The binder covers a mostly helical patch on the nucleoside-triphosphatase THEP1 from Marinobacter, where nonpolar side chains lie among charged ones.

Target sequence: MGTEFNLAAIIYDSNDQHVDALLHSVAARLNGRGDRVAGLAMVLNEQGLRRKPMALQDLETGREYSIAQNLGKESQSCCLDPYGLAEATGALRALLEQPPKLAIVNRFGQQEIGGKGCRAEFLQLLDAGIPVLTVVKRKFVTQWHEFSGGEAVDLPFSEAAVQQWCDEVLNK

Starting binder, a 64-residue miniprotein: QTDLEFYQEKVALNMGNMRLLSIILRIVAKNAEKFKDPEWEALKRAIEARLRVLEREWRRRGGR

The predicted pose of the binder on its target:
């Protein structure tokens, strides 16, 4: 039995590029044409950038999960809300029961590099045969390649390139 | 380092899942080749050995 390894990441340089808005746009377009796309993306502000404090949004239901605690200036590095993150990862696991044609995972970043976040869910989705699209900041590309073994597709920050990859994996 | 420990754990927890072990093997084999690291190579060999056992058991049960 052969297993498809359909995993792609949009490689971006800075948050000003609106990469999270691109994920929302892709999900909306594909869902609008009848291709069920599910998963998580960062909640956006009115300018199409990540809203602060940060939260994840279920792309199907619109439910939001707080993933940042507002701890003020006393926090040194990470202001994570572990309850919100755990609920969000549970929403990804729930997709295994009713698989979409494509799953979006909000990013592969600091939490995933450290062995936490949604790291395990990438593998679970792939194990279920669900194509996965995510985003990776360029400074983390080396860690992304170690995680994926270089078996994933690195996409530029380009709506056309992302659309092409999505169409290819959905027409298989 | 972090990836090695992650995949070691996933292999240990999923010893009966041929599909997942095959996915992990693709990743581990590439990392073993890229880094030429004996720990990555050892994990590769362990997965290969486990998959051979699972493949033989699958064939005995008439699965295909």
């Amino acid at each position: 039995m052969g297993t498809e390894f359909n995993l792609a990441a949009i490689i971006y340089d800075s948050n000003d590029q609106h990469v999270d808005a691109l994920l929302h746009s892709v999900a909306a377009r594909l869902n609008g044409r009848g291709d069920r796309v599910a998963g998580l993306a960062m909640v956006l502000n009115e300018q199409g950038l990540r809203r602060k404090p940060m939260a994840l949004q279920d792309l199907e239901t619109g439910r939001e999960y707080s993933i940042a605690q507002n701890l003020g200036k006393e926090s040194q590095s990470c202001c994570l809300d572990p309850y919100g993150l755990a609920e969000a990862t549970g929403a990804l696991r729930a997709l295994l029961e009713q698989p979409p044609k494509l799953a979006i995972v909000n990013r592969f970043g600091q939490q995933e590099i450290g062995g936490k976040g949604c790291r395990a869910e990438f593998l679970q989705l792939l194990d279920a045969g669900i194509p996965v699209l995510t985003v990776v900041k360029r400074k983390f590309v080396t860690q992304w390649h170690e995680f994926s073994g270089g078996e994933a597709v690195d996409l530029p920050f380009s709506e056309a390139a992302v659309q092409q990859w999505c169409d290819e994996v959905l027409n298989k | 380092q972090t990836d090695l420990e992650f995949y070691q754990e996933k292999v240990a927890l999923n010893m009966g899942n041929m599909r997942l072990l095959s996915i992990i093997l693709r990743i581990v084999a590439k990392n073993a080749e890229k880094f030429k690291d004996p720990e990555w190579e050892a994990l590769k060999r362990a997965i290969e050995a486990r998959l051979r056992v699972l493949e033989r058991e699958w064939r005995r049960r008439g699965g295909r």

The nonpolar part of the patch includes target F5, A120, L123, L126 and F147, and the charges come from R119, D127, E146 and E151. All structures and binding effects described here are computed, not measured. Each trial mutates the best design so far, called the parent, and is judged against it.

## Trial 1: D3T

Binder D3, in helix 1, forms a salt bridge with target R119 but lies against the negative E146. What does threonine do here?

Prediction: The design ranks far better, and D3T is carried forward. The threonine hydrogen-bonds to target E146, while binder Q1 picks up hydrogen bonding to target R119. Relief of charge repulsion probably contributes.

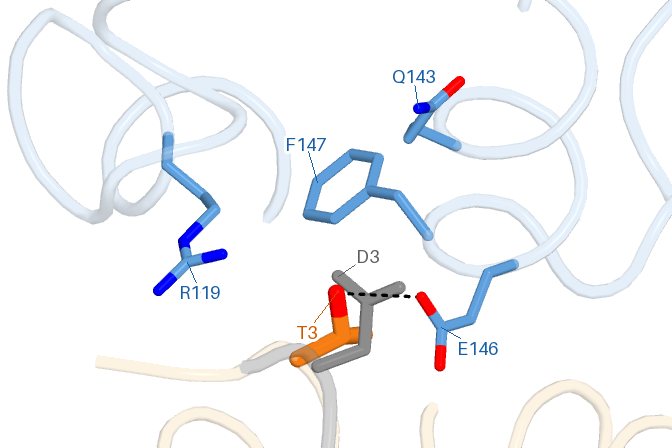
D3T, with the old side chain gray, the new one orange, and target R119, Q143, E146 and F147 blue. Dashes in these pictures mark polar contacts in a single prediction; the description keeps to bonds found in a majority of the models.

## Trial 2: Y7K

Binder Y7, in helix 1, rests on target L123 and F147 and hydrogen-bonds to the F147 backbone. Can lysine take its place?

Prediction: Affinity is predicted to fall sharply. The binder sits differently, and K7 has no lasting target contact. Lysine likely cannot replace the ring's broad nonpolar face.

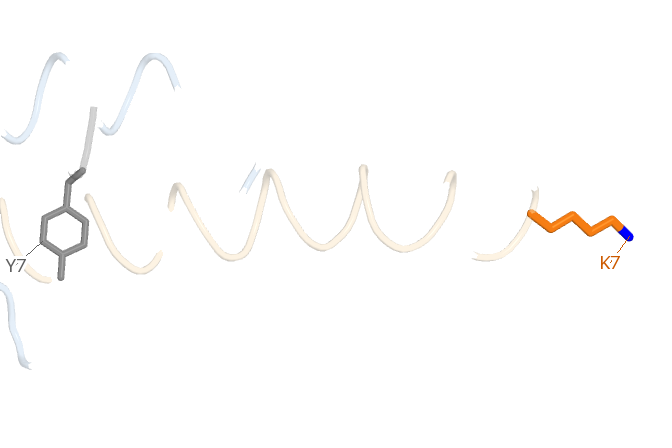
Y7K, with the old binder overlaid on the new pose and no target residue near enough to draw.

## Trial 3: L20F

Binder L20, in helix 2, touches target L123 and D127. How does the larger phenylalanine fare?

Prediction: It ranks about the same, so the parent stays. F20 keeps those neighbours and adds a backbone hydrogen bond to target D127, suggesting room for a ring but little benefit from it.

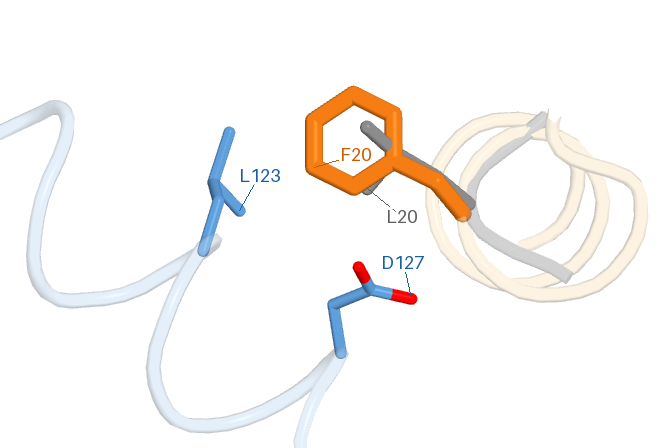
L20F beside target L123 and D127.

## Trial 4: F6R

Binder F6, in helix 1, nestles among target R119, A120, L123 and F147. What happens with arginine?

Prediction: By the model, the variant is far less likely to bind. The pose changes, and R6 finds no steady partner. Lost aromatic packing may be compounded by repulsion from target R119.

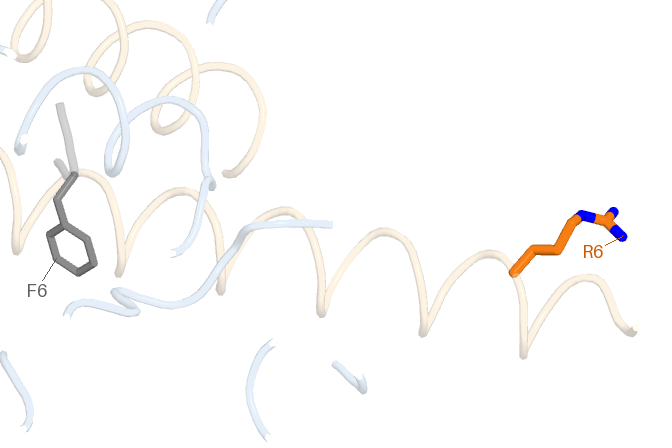
F6R, with the old binder overlaid on the new pose and no target residue in range.

## Trial 5: F6E

What if the same ring, set against target R119 and its nonpolar neighbours, becomes a negative glutamate?

Prediction: This too ranks far worse. The binder shifts, and E6 holds no contact. Since both charges fare badly, losing the nonpolar ring is the likely common cause.

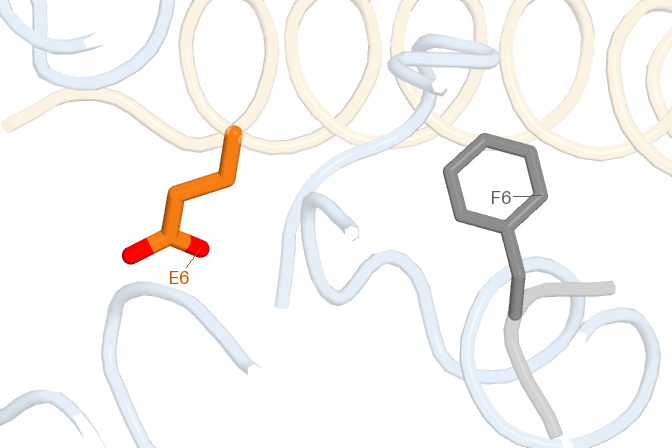
F6E, with the old binder superimposed on the new pose and no target residue close enough to show.

## Trial 6: L13Q

Binder L13, in helix 1, has no steady contact with the target. Does a polar glutamine change anything?

Prediction: The modelled interface improves, and L13Q joins the parent. Q13 makes no steady contact either, so any effect seems indirect. Elsewhere, binder R19 hydrogen-bonds to the target L126 backbone, binder I23 meets the same leucine, and binder K30 forms a salt bridge with target E151.

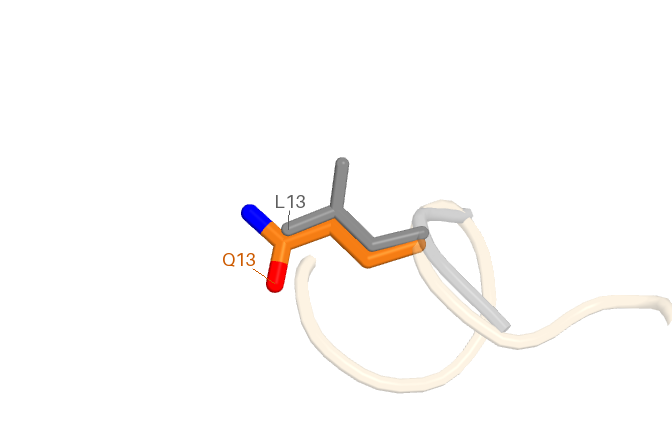
L13Q, with no target residue near enough to draw.

## Trial 7: N31Y

Binder N31, in helix 2, leans on target E146 and hydrogen-bonds to its backbone. How does tyrosine compare?

Prediction: The variant is a far poorer predicted binder and cannot be placed reliably on the target. The ring may be too bulky for a site that suits a short amide.

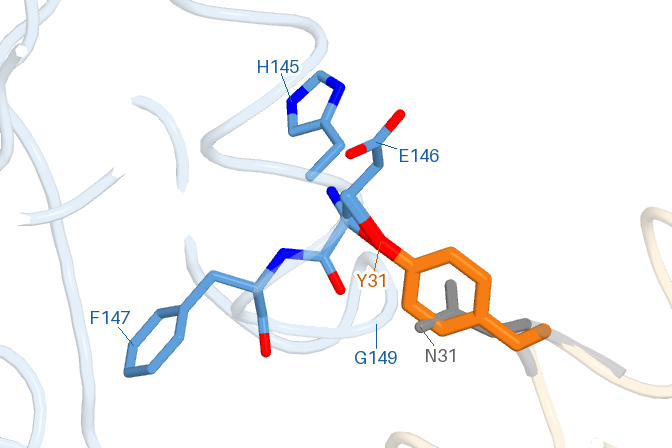
N31Y with target H145, E146, F147 and G149.

## Trial 8: Q1F

Binder Q1, at the chain's start, hydrogen-bonds to target R119 through backbone and side chain. What follows from phenylalanine?

Prediction: Predicted affinity holds about level, and the parent stays. F1 keeps the backbone bond, so the side-chain bond appears dispensable.

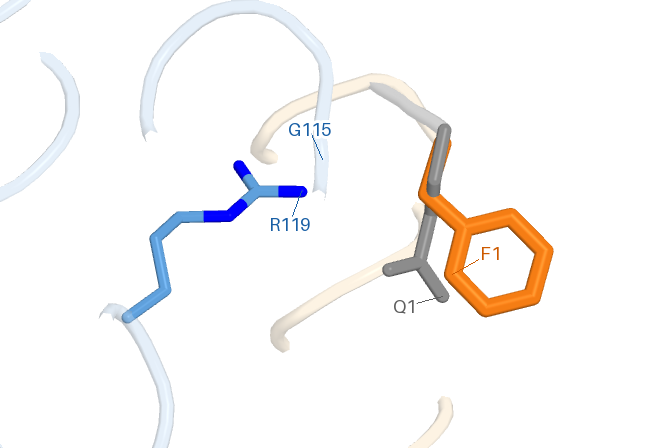
Q1F near target G115 and R119.

## Trial 9: I27Y

Binder I27, in helix 2, fits against target F5, S148 and G149. What does tyrosine do there?

Prediction: The modelled interface deteriorates greatly, leaving no trustworthy pose. Packing against serine and glycine brings a side chain close to the target backbone, probably too close for a long ring.

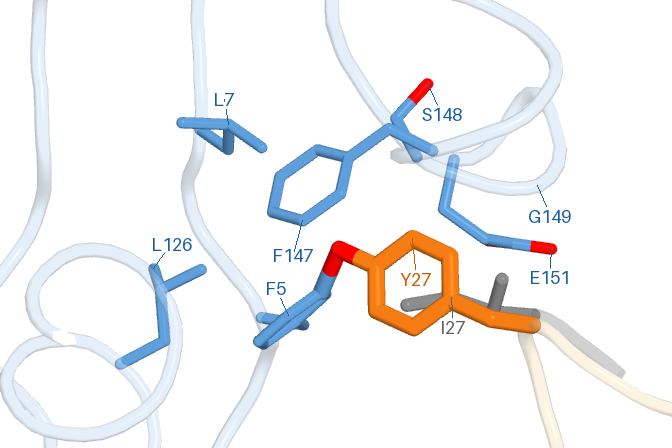
I27Y among target residues including F5, S148 and G149.

## Trial 10: I27R

Can flexible arginine replace binder I27 against target F5, S148 and G149?

Prediction: It ranks far worse, again without a reliable placement. Both replacements are larger and more polar than isoleucine, which suggests a compact, nonpolar site.

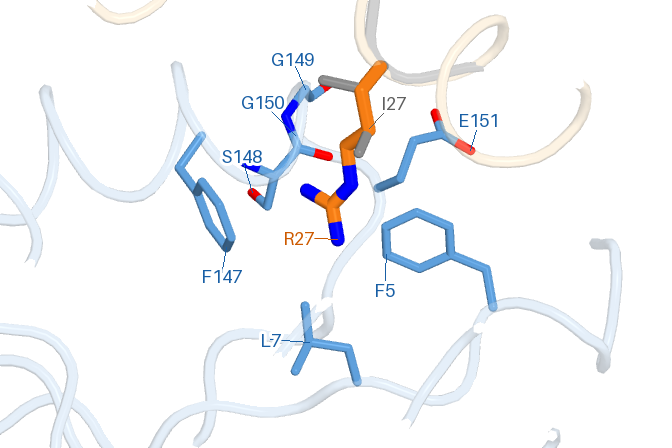
I27R overlaid on the parent's pose, with target residues including F5, S148, G149 and E151.

## Trial 11: L20N

In the current parent, binder L20 lies against target D127. Does polar asparagine suit that spot?

Prediction: Binding becomes far less likely, by the model, and no dependable pose emerges. Because phenylalanine is tolerated, nonpolar bulk seems to matter, whether for the interface or for the binder's own fold.

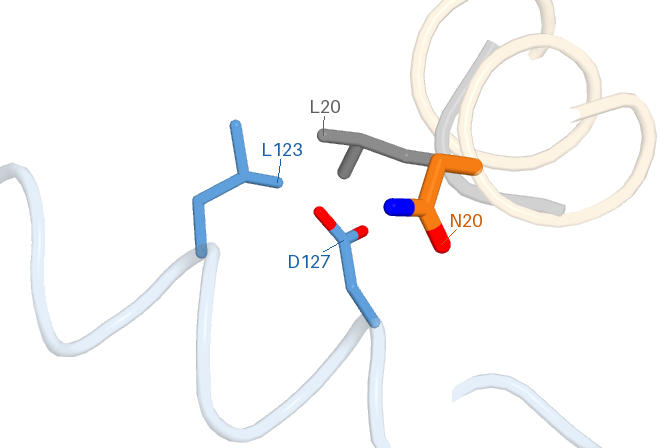
L20N beside target L123 and D127.

## Trial 12: T2S

Binder T2, just before helix 1, only grazes target R119. What if serine removes its methyl group?

Prediction: The ranking hardly moves, and the parent stays. S2 brushes the same arginine, so the methyl probably contributes little.

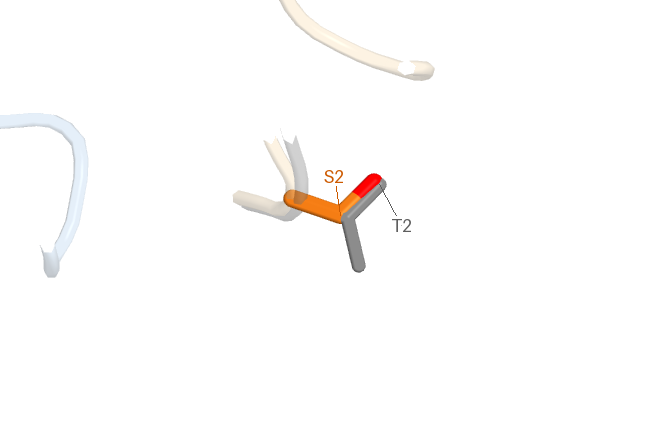
T2S, with no target residue within drawing range.

## Trial 13: K10M

Binder K10, in helix 1, rests against target L123. How does methionine fare?

Prediction: The variant is a better predicted binder, and K10M is carried forward. M10 keeps that contact, and an uncharged chain plausibly suits leucine better. Binder L20 also reaches target L123 and binder I23 meets target D127, though some contacts elsewhere lapse.

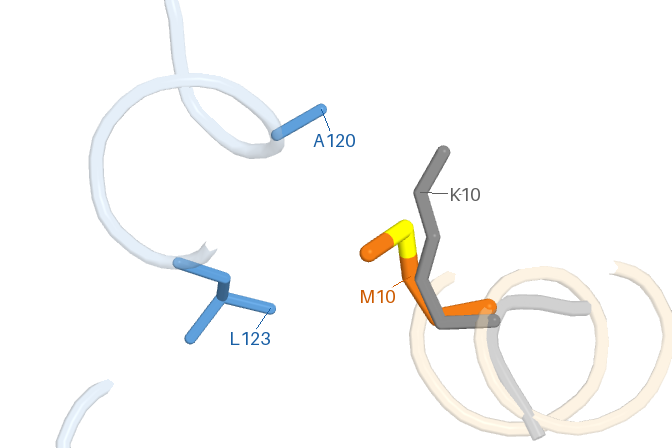
K10M beside target A120 and L123.

## Trial 14: Y7W

Binder Y7 still touches target L123 and F147 and bonds to the F147 backbone. What about a larger aromatic, tryptophan?

Prediction: It ranks worse, and tyrosine stays. W7 keeps these interactions, but binder F6 loses touch with target L123, and binder T3 loses its hydrogen bond to target E146. The bigger ring may displace its neighbours.

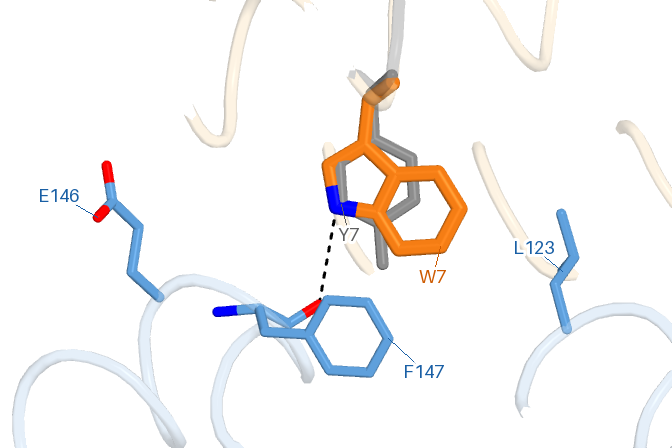
Y7W with target L123, E146 and F147.

## Trial 15: N17K

Binder N17, in the loop between helices 1 and 2, hydrogen-bonds to target D127. What does a positive lysine do near this acid?

Prediction: Predicted affinity is essentially unchanged, so the parent stays. K17 forms no lasting contact, and the lost bond appears to matter little.

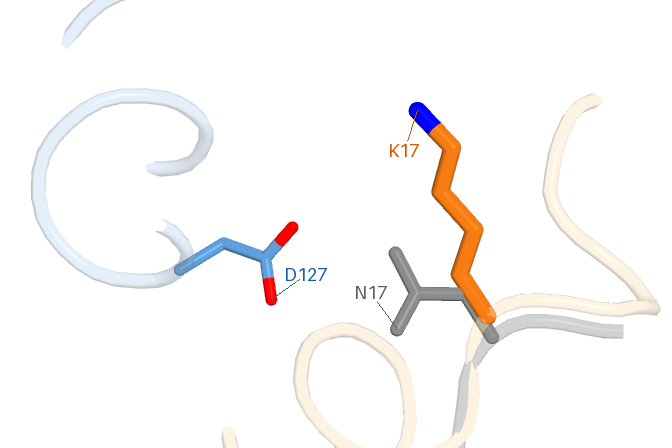
N17K near target D127.

## Trial 16: S22Q

Binder S22, in helix 2, just skims target T3. Does the longer glutamine make a difference?

Prediction: The variant ranks about level and is not kept. Q22 makes no steady contact, as might be expected at the rim of the site.

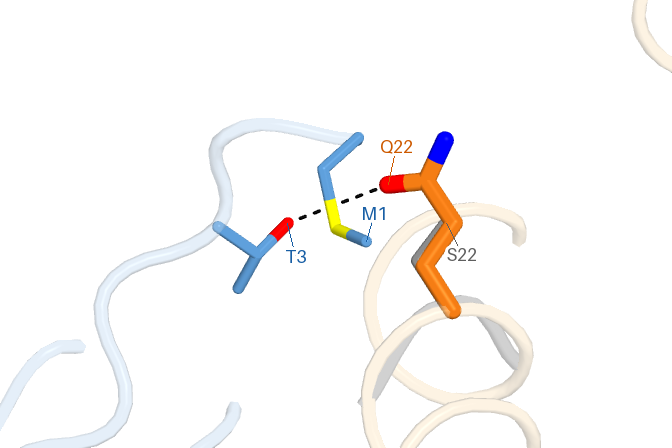
S22Q near target M1 and T3.

## What this target wants

The best design combines D3T, L13Q and K10M. It ranks far better than the start, and its interface is predicted with confidence.

Final sequence: QTTLEFYQEMVAQNMGNMRLLSIILRIVAKNAEKFKDPEWEALKRAIEARLRVLEREWRRRGGR

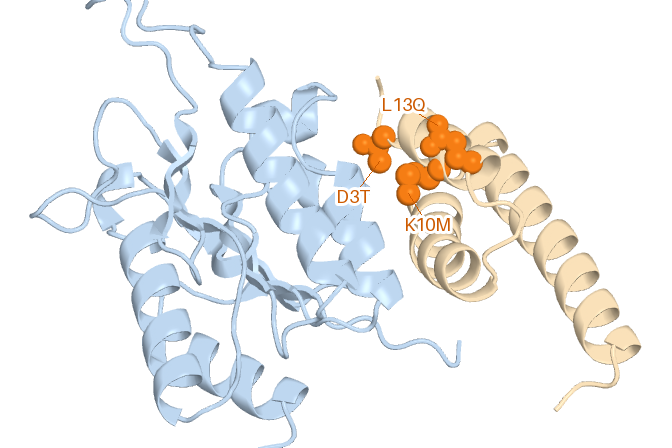
The final complex, with the target pale blue, the binder pale orange, and side chains that differ from the start as orange spheres.

The predictions favor a nonpolar core. On helix 1, binder F6 and Y7 cover target L123 and F147, with uncharged M10 alongside. On helix 2, binder position 20 takes leucine or phenylalanine, and compact I27 fits against target F5, S148 and G149.

Near target E146, the predictions favor small, neutral hydrogen-bonding side chains, as in binder T3 and N31. Binder R19 pairs with target D127, and binder R26 and K30 with target E151, though no trial mutates these residues. Glutamine is preferred to leucine at binder position 13, while positions 1, 2, 17 and 22 tolerate the mutations tried.

By the model, a binder should avoid an acid at position 3, charge at 6 or 7, a small polar residue at 20, and bulkier side chains at 7, 27 or 31.